User: The target is a TnsA endonuclease N-terminal domain-containing protein from Endozoicomonadaceae.

Target sequence: MKRRKIGKSRSKRIYGFNSTKSEQHFRVESSLEFDACYHLEFHANISLFQAQPLGYEYKSFGKTAKYTPDFKAIDSHSGQESRLEVKSDKEAESRKFQEIFEHKKAAAEELNTPLDLLTESEIRKEPLLGNLKILYKYRTKSPMDHRHFDIIDLIGAQGPIQIKVLPQMIGLEKKHCYPLIYDLLARGVLIPTSPLEETALNSLSFVRVQS

Starting nanobody, numbered sequentially along the chain: EVQLVESGGGLVQPGGSLRLSCAASGRKSLITALAWFRQAPGQEREFVAGIEVKGGRTLYADSVRGRFTNSRDNSKNTLYLQMNSLRAEDTAVYYCAAKLYARFFSRAELKYSDYWGQGTLVTVSS

The predicted pose of the binder on its target:
């Protein structure tokens, strides 16, 4: 009888991310890169981002090496391209990483495509990350309809309103109303009165029209 | 990564003016907003002024509206706070802040800015 092998190396999971703003499906090989996608998707100044962009060469200790950043991002105002590296806090703190990363940054600067670092602490801020995942779940690309505008008009006239009371005020069931409210938050048309960094979004949250 | 260094603080008489500067070193392409906060002795840190990097929208605390102007020099990567008609209650340590990720632009979100300077002291005294 064949002995079952124990202790096989586990491969990293492949994570699929559908980017609405980039109109692309990405595959990334770490949960940290996956979590970074939510920040990039909702970043007000990014029009497009891409996983696994073209790499570039840099000099390290008198030798030429190749490097592929985790993402590239395009500024929505200027069209400026930048590159992003995602790293755990432990790895980002190591002297070896920091020294090499400075060489990578210097080469990126020469190419006029600056390289930035995104750390685990910057990506995994709660409740912010969880809130972005909620907004992503409800985000739509379709044009707003009369129900969206009815909600906007009501909140605009009344000031800040708690999400849980909106279905009754609009005359919609919760299962139809809540997705519209979260979609309006995802579009940036509504804003929560408590920052996404402070409070988890739920039906107790208050929303207002962004002015 | 991003380092924010404030300057321009000092002693000024009531009714006087000062201009604070915040020099940013290092570049972070994901910064969406810049702000000034202040903290008087025995008080909590409070919002003073904010500016959205894209589009240039500005926010001001009610206590400084009309007297303070927040502005930005993109070419020098520098944030400015022009403070006019200074009052004794404007005495505080003034902090520059930078917000890395902002879905919304509000004073409440700017409180959770990702990068902060060390501060510069402003004293308004006769």
């Amino acid at each position: 009888m064949k002995r079952r092998k124990i202790g096989k190396s586990r491969s990293k999971r492949i994570y699929g991310f559908n980017s609405t703003k980039s109109e692309q499906h990405f595959r990334v090989e770490s949960s940290l890169e996956f979590d970074a996608c939510y920040h990039l998707e909702f970043h007000a100044n990014i029009s497009l981002f891409q996983a696994q962009p073209l790499g570039y060469e840099y000099k390290s200790f008198g030798k030429t090496a190749k490097y592929t950043p985790d993402f590239k991002a395009i500024d929505s105002h200027s069209g400026q391209e930048s590159r992003l590296e995602v790293k755990s806090d432990k790895e980002a703190e190591s002297r070896k990483f920091q020294e090499i990363f400075e060489h990578k940054k210097a080469a990126a600067e020469e190419l006029n495509t600056p390289l930035d670092l995104l750390t685990e602490s910057e990506i995994r801020k709660e409740p912010l990350l969880g809130n972005l995942k909620i907004l992503y779940k409800y985000r739509t690309k379709s044009p707003m309809d009369h129900r969206h505008f009815d909600i906007i008009d009501l909140i605009g006239a009344q000031g800040p309103i708690q999400i849980k009371v909106l279905p009754q005020m609009i005359g919609l069931e919760k299962k139809h109303c809540y997705p519209l409210i979260y979609d309006l938050l995802a579009r940036g048309v509504l804003i929560p009165t408590s920052p996404l960094e402070e409070t988890a979004l739920n039906s107790l949250s208050f929303v207002r029209v962004q002015s | 990564e991003v380092q924010l260094v404030e300057s321009g603080g000092g002693l000024v008489q009531p009714g006087g003016s000062l201009r604070l500067s915040c020099a940013a070193s290092g570049r972070k392409s994901l910064i969406t907003a810049l702000a000034w906060f202040r903290q008087a002795p025995g008080q909590e840190r409070e919002f003073v002024a904010g500016i959205e990097v894209k589009g240039g929208r500005t926010l001001y605390a009610d206590s400084v509206r009309g007297r303070f102007t927040n502005s930005r020099d993109n070419s020098k990567n520098t944030l400015y706070l022009q403070m006019n008609s200074l009052r004794a209650e404007d005495t505080a340590v003034y902090y520059c802040a930078a917000k890395l990720y902002a879905r919304f632009f509000s004073r409440a979100e700017l409180k959770y800015s990702d990068y902060w300077g060390q501060g510069t002291l402003v004293t308004v005294s006769s």

Advisor: All structures and binding effects discussed here are computed predictions, not measurements.

User: Trial 1 makes F104K and A108W in the nanobody's CDR3. F104 rests on target I191, P192 and L196, and A108 on P195. What happens?

Advisor: Computed binding drops sharply, and no reliable pose emerges. A charge on that hydrophobic patch or the bulk of tryptophan could be responsible.

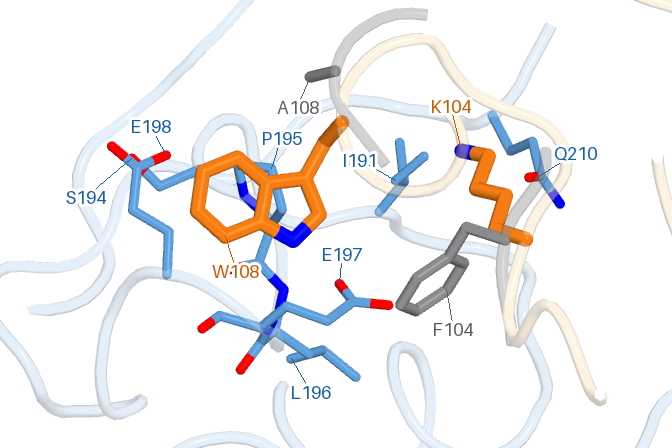
F104K and A108W overlaid on the earlier pose near target I191, P195 and L196, with old side chains gray, new ones orange and target residues blue. Throughout, dashed lines are the polar contacts of just the one model drawn; a bond that most other predictions lack is treated as absent in the text.

User: Trial 2 combines K28N, K54N and Y112N. K28 bonds to target E122 and the L117 backbone, K54 contacts N45, S76 and H77, and Y112 lies against P195, E197 and E198.

Advisor: Predicted binding is about unchanged, so the starting design remains the reference. N28 touches target D116, N54 hydrogen-bonds to N45 and D75, and N112 touches E197 and bonds to E198. The new polar contacts may offset those lost.

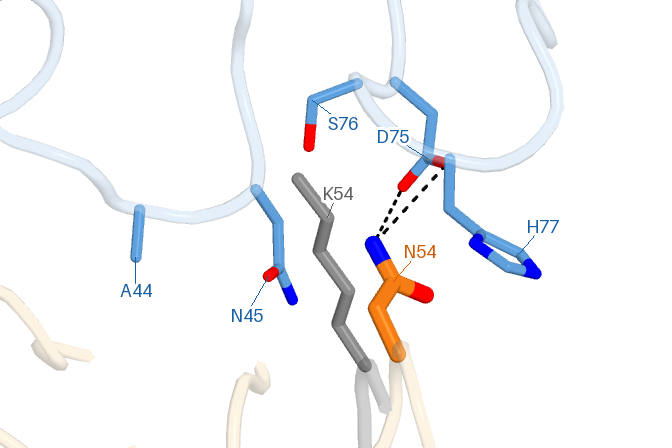
K54N beside target N45, D75 and H77.

User: Trial 3 pairs Y101E with D114S. Y101 sits against target H39, H43 and E122, while D114 forms a salt bridge with K125.

Advisor: The modelled interaction gets much weaker, with no dependable placement. Glutamate might be repelled by target E122, and serine cannot keep the salt bridge.

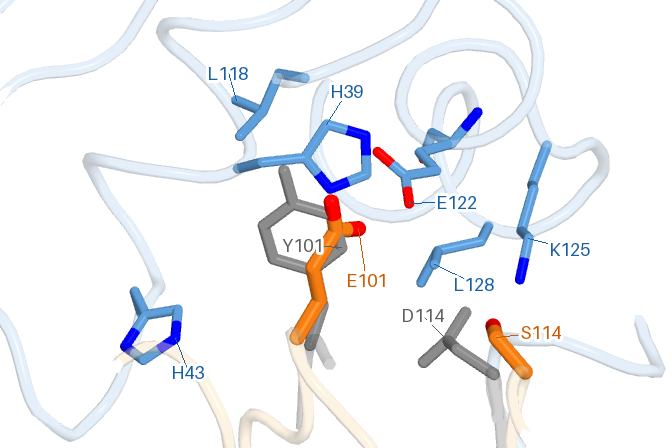
Y101E and D114S overlaid on the earlier pose near target H43, E122 and K125.

User: Trial 4 is G55D, at a CDR2 position with no steady target contact.

Advisor: It is predicted to bind better and becomes the reference. D55 makes no lasting contact either, but the backbone of neighboring K54 gains a hydrogen bond to target H77. Replacing a flexible glycine may steady the loop.

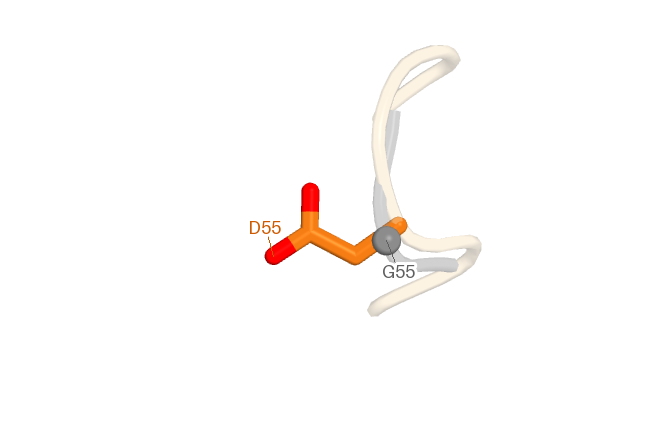
G55D, with no target residue close enough to draw.

User: What about trial 5, A102F? This CDR3 alanine only grazes target A44.

Advisor: It is expected to reduce affinity greatly, and the complex has no convincing pose. There is probably too little room for a ring here.

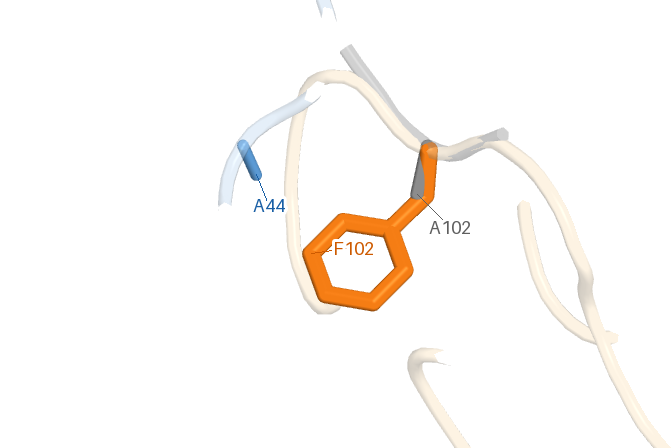
A102F beside target A44.

User: Trial 6 makes I31D and Y112L. The I31 backbone bonds to target N45, and Y112 covers P195, E197 and E198.

Advisor: Computed binding goes far down, leaving no trustworthy structure. Aspartate might disturb CDR1, or leucine might suit the target's glutamates poorly; the effects cannot be separated.

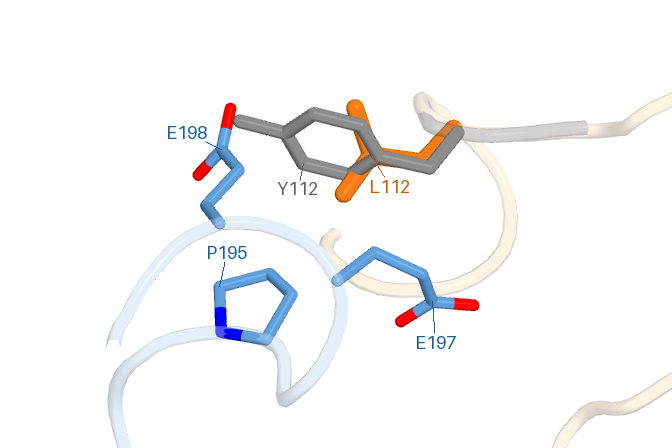
Y112L near target P195, E197 and E198.

User: Trial 7 changes the same tyrosine alone, with Y112M.

Advisor: The modelled interaction gets weaker. M112 keeps target P195 but loses E197 and E198. Since asparagine kept both glutamates in the neutral trial 2, reaching them may matter more than having a ring.

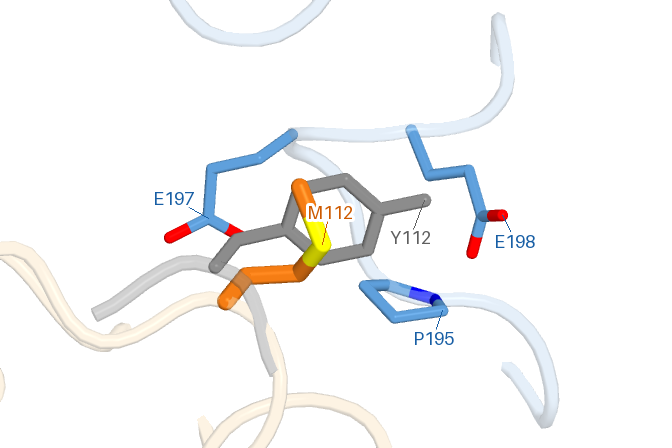
Y112M near target P195, E197 and E198.

User: Trial 8 brings L30D and L100I. Both leucines bond to target H43 through their backbones. L30 also nestles among H43, I46, L84 and L118, while L100 touches E122.

Advisor: This variant is predicted to bind far worse, and its placement is uncertain. Burying aspartate in a hydrophobic pocket is probably costly, though isoleucine's branching near the backbone could also interfere.

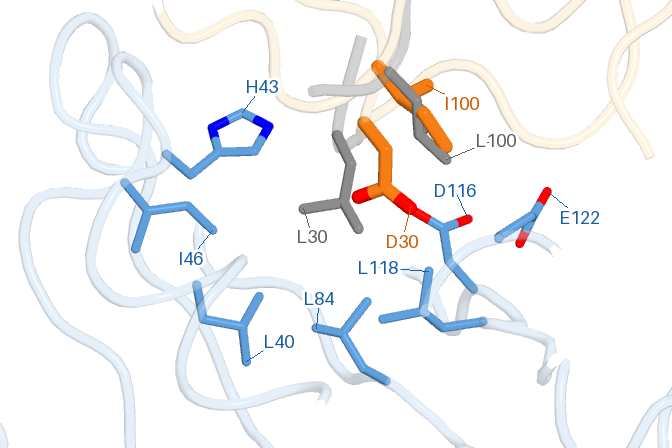
L30D and L100I overlaid on the earlier pose near target H43, L84, L118 and E122.

User: Trial 9 is D114G alone, at the salt bridge with target K125.

Advisor: Computed binding falls steeply, with no reliable pose. The charge pair looks important, consistent with trial 3, although glycine may also loosen CDR3.

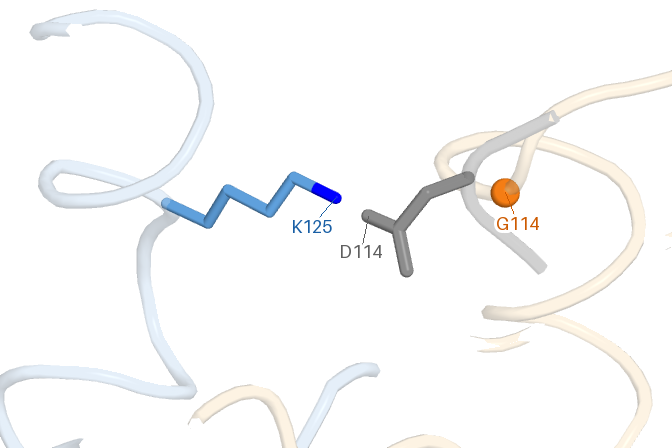
D114G overlaid on the earlier pose beside target K125.

User: Trial 10 combines I31P, K54R and L100I. The original residues make backbone hydrogen bonds to target N45, H77 and H43, respectively.

Advisor: The modelled interaction becomes far weaker, and no clear binding mode remains. Proline lacks a backbone NH and could distort CDR1. L100I also appeared in trial 8, but neither trial isolates it.

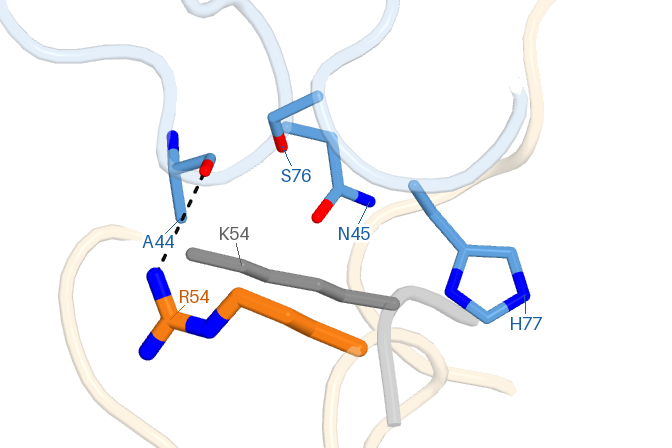
K54R near target N45, S76 and H77.

User: In trial 11, Y115I replaces a CDR3 tyrosine that hydrogen-bonds to target E122.

Advisor: The mutation is expected to reduce affinity substantially. I115 has no steady target contact, and nanobody L100 also loses touch with target E122. The tyrosine probably helps anchor this part of the loop.

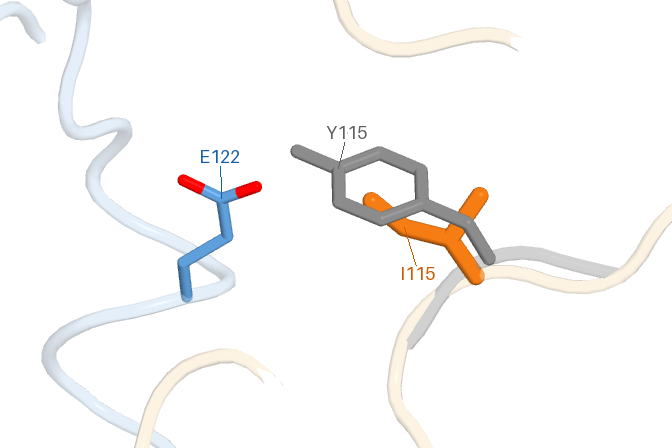
Y115I beside target E122.

User: Trial 12 makes S29I, L30I and D55G. S29 hydrogen-bonds to target D116, L30 fills the pocket by L84 and L118, and D55 has no steady partner.

Advisor: Computed binding holds about level, so the reference stays. I29 gains target A73, D75 and S82, while I30 loses I46 and L84, and the K54 bond to target H77 disappears. Better packing at 29 may balance the losses, including the reversal of G55D.

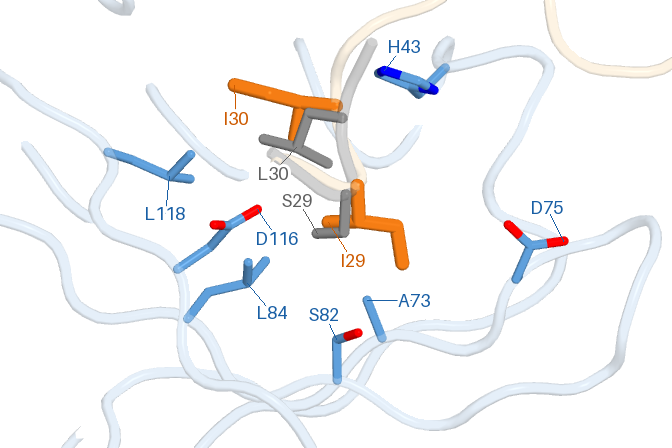
S29I and L30I near target A73, S82, L84 and L118.

User: Trial 13 pairs Y101F with A102G. In the reference, Y101 contacts target H39 and H43, and A102 brushes A44.

Advisor: The modelled interaction gets much stronger, and both mutations enter the reference. F101 keeps the histidines and adds target L118 and E122, while G102 lightly touches F42, L128 and E197. Shedding a hydroxyl and a methyl may let the loop seat more closely, though neither mutation can be credited alone.

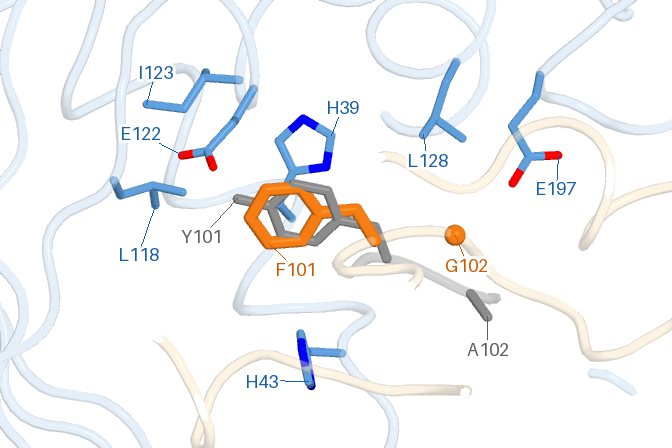
Y101F and A102G near target H39, H43, L118 and E122.

User: Trial 14 tries L30V and L100F. L30 now touches target L84, L100 touches E122, and both backbones bond to H43.

Advisor: Predicted affinity hardly moves, and neither is kept. Those contacts all persist, and V30 adds target L118. Both positions seem to accept some hydrophobic substitutions while the backbone bonds hold.

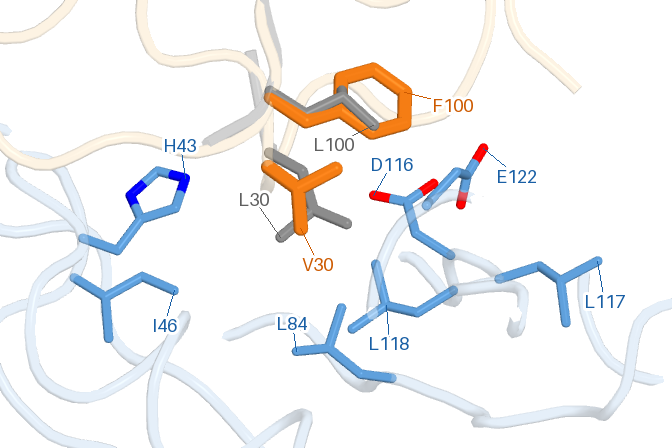
L30V and L100F near target H43, L84, L118 and E122.

User: Trial 15 makes T32S and F104S. T32 leans on target H43, and F104 on I191, P192 and L196.

Advisor: Computed binding goes down. S32 only skims target H43 and N45, and S104 leaves the hydrophobic patch, just grazing Q210. Lost packing probably outweighs the backbone hydrogen bonds gained elsewhere.

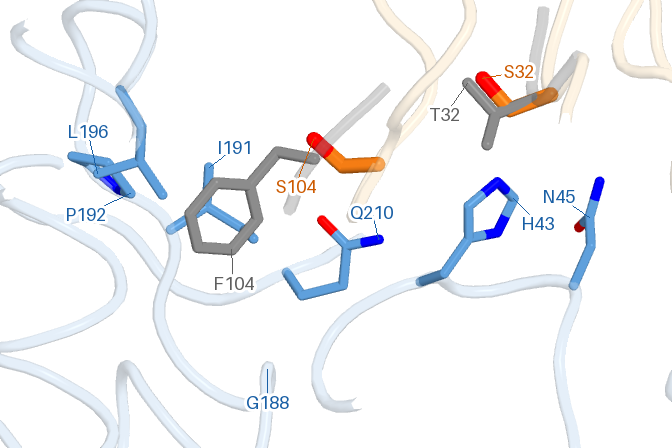
T32S and F104S near target H43, I191, P192 and L196.

User: Trial 16 combines K28R, S29I and F104Y. K28 now just brushes target D116, S29 hydrogen-bonds to it, and F104 covers its hydrophobic patch.

Advisor: The trio is expected to enhance affinity and joins the reference. R28 still only grazes target D116. I29 rests against I46, A73, D75 and S82, with a backbone bond to N45. Y104 keeps the patch, adds G188 and hydrogen-bonds to the L185 backbone. Positions 29 and 104 are the likelier contributors, though neither is isolated.

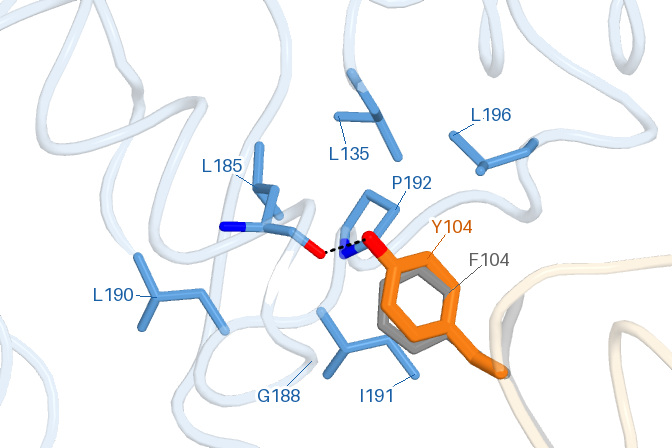
F104Y near target L185, G188, I191, P192 and L196.

User: Trial 17 makes R27F, A108F and Y115R. R27 bonds to the target's L117 backbone and forms a salt bridge with E122, A108 touches P195, and Y115 hydrogen-bonds to E122.

Advisor: This design is predicted to bind worse, so the reference stands. F27 lies against target D116 and L117, F108 still touches P195, and R115 forms a salt bridge with E122. That bridge may not repay the loss of the polar bonds from R27 and Y115.

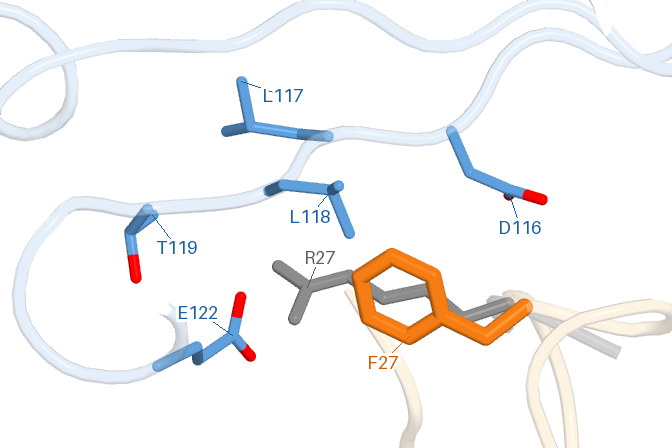
R27F near target D116, L117 and E122.

User: Which design is best overall, and what does this target want?

Advisor: The trial 16 design, carrying K28R, S29I, G55D, Y101F, A102G and F104Y, is predicted to bind far better than the start, with a confidently modelled interface.

Final sequence: EVQLVESGGGLVQPGGSLRLSCAASGRRILITALAWFRQAPGQEREFVAGIEVKDGRTLYADSVRGRFTNSRDNSKNTLYLQMNSLRAEDTAVYYCAAKLFGRYFSRAELKYSDYWGQGTLVTVSS

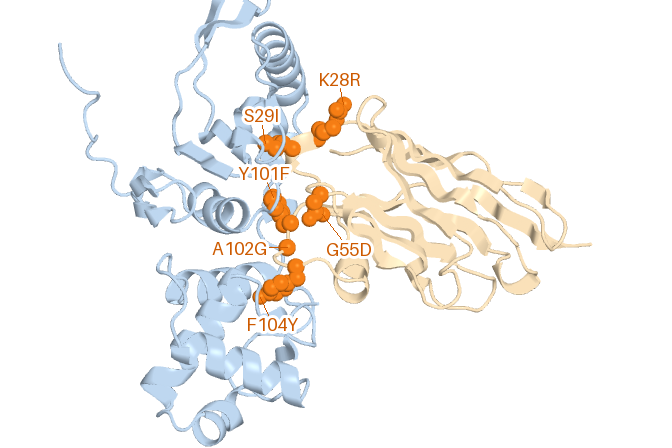
The final complex, with the target pale blue, the nanobody pale orange and side chains that differ from the start as orange spheres.

The predictions favor hydrophobic side chains at nanobody positions 29 and 30, facing target I46, A73, L84 and L118, with backbone bonds from 29, 30, 31 and 100 to target H43 and N45. In CDR3 they favor phenylalanine at 101 against target H39 and H43, a tiny residue at 102, and an aromatic at 104 over target I191, P192 and L196.

Around that core, the favored design keeps polar partners: R27 and Y115 for target E122, D114 for target K125, and Y112 for target E197 and E198. The predictions argue against bulk at 102, against losing the acid at 114, and against methionine at 112 or isoleucine at 115. More tentatively, since these come from combined mutations, they disfavor charges at 30, 101 and 104, aspartate or proline at 31, and isoleucine at 100.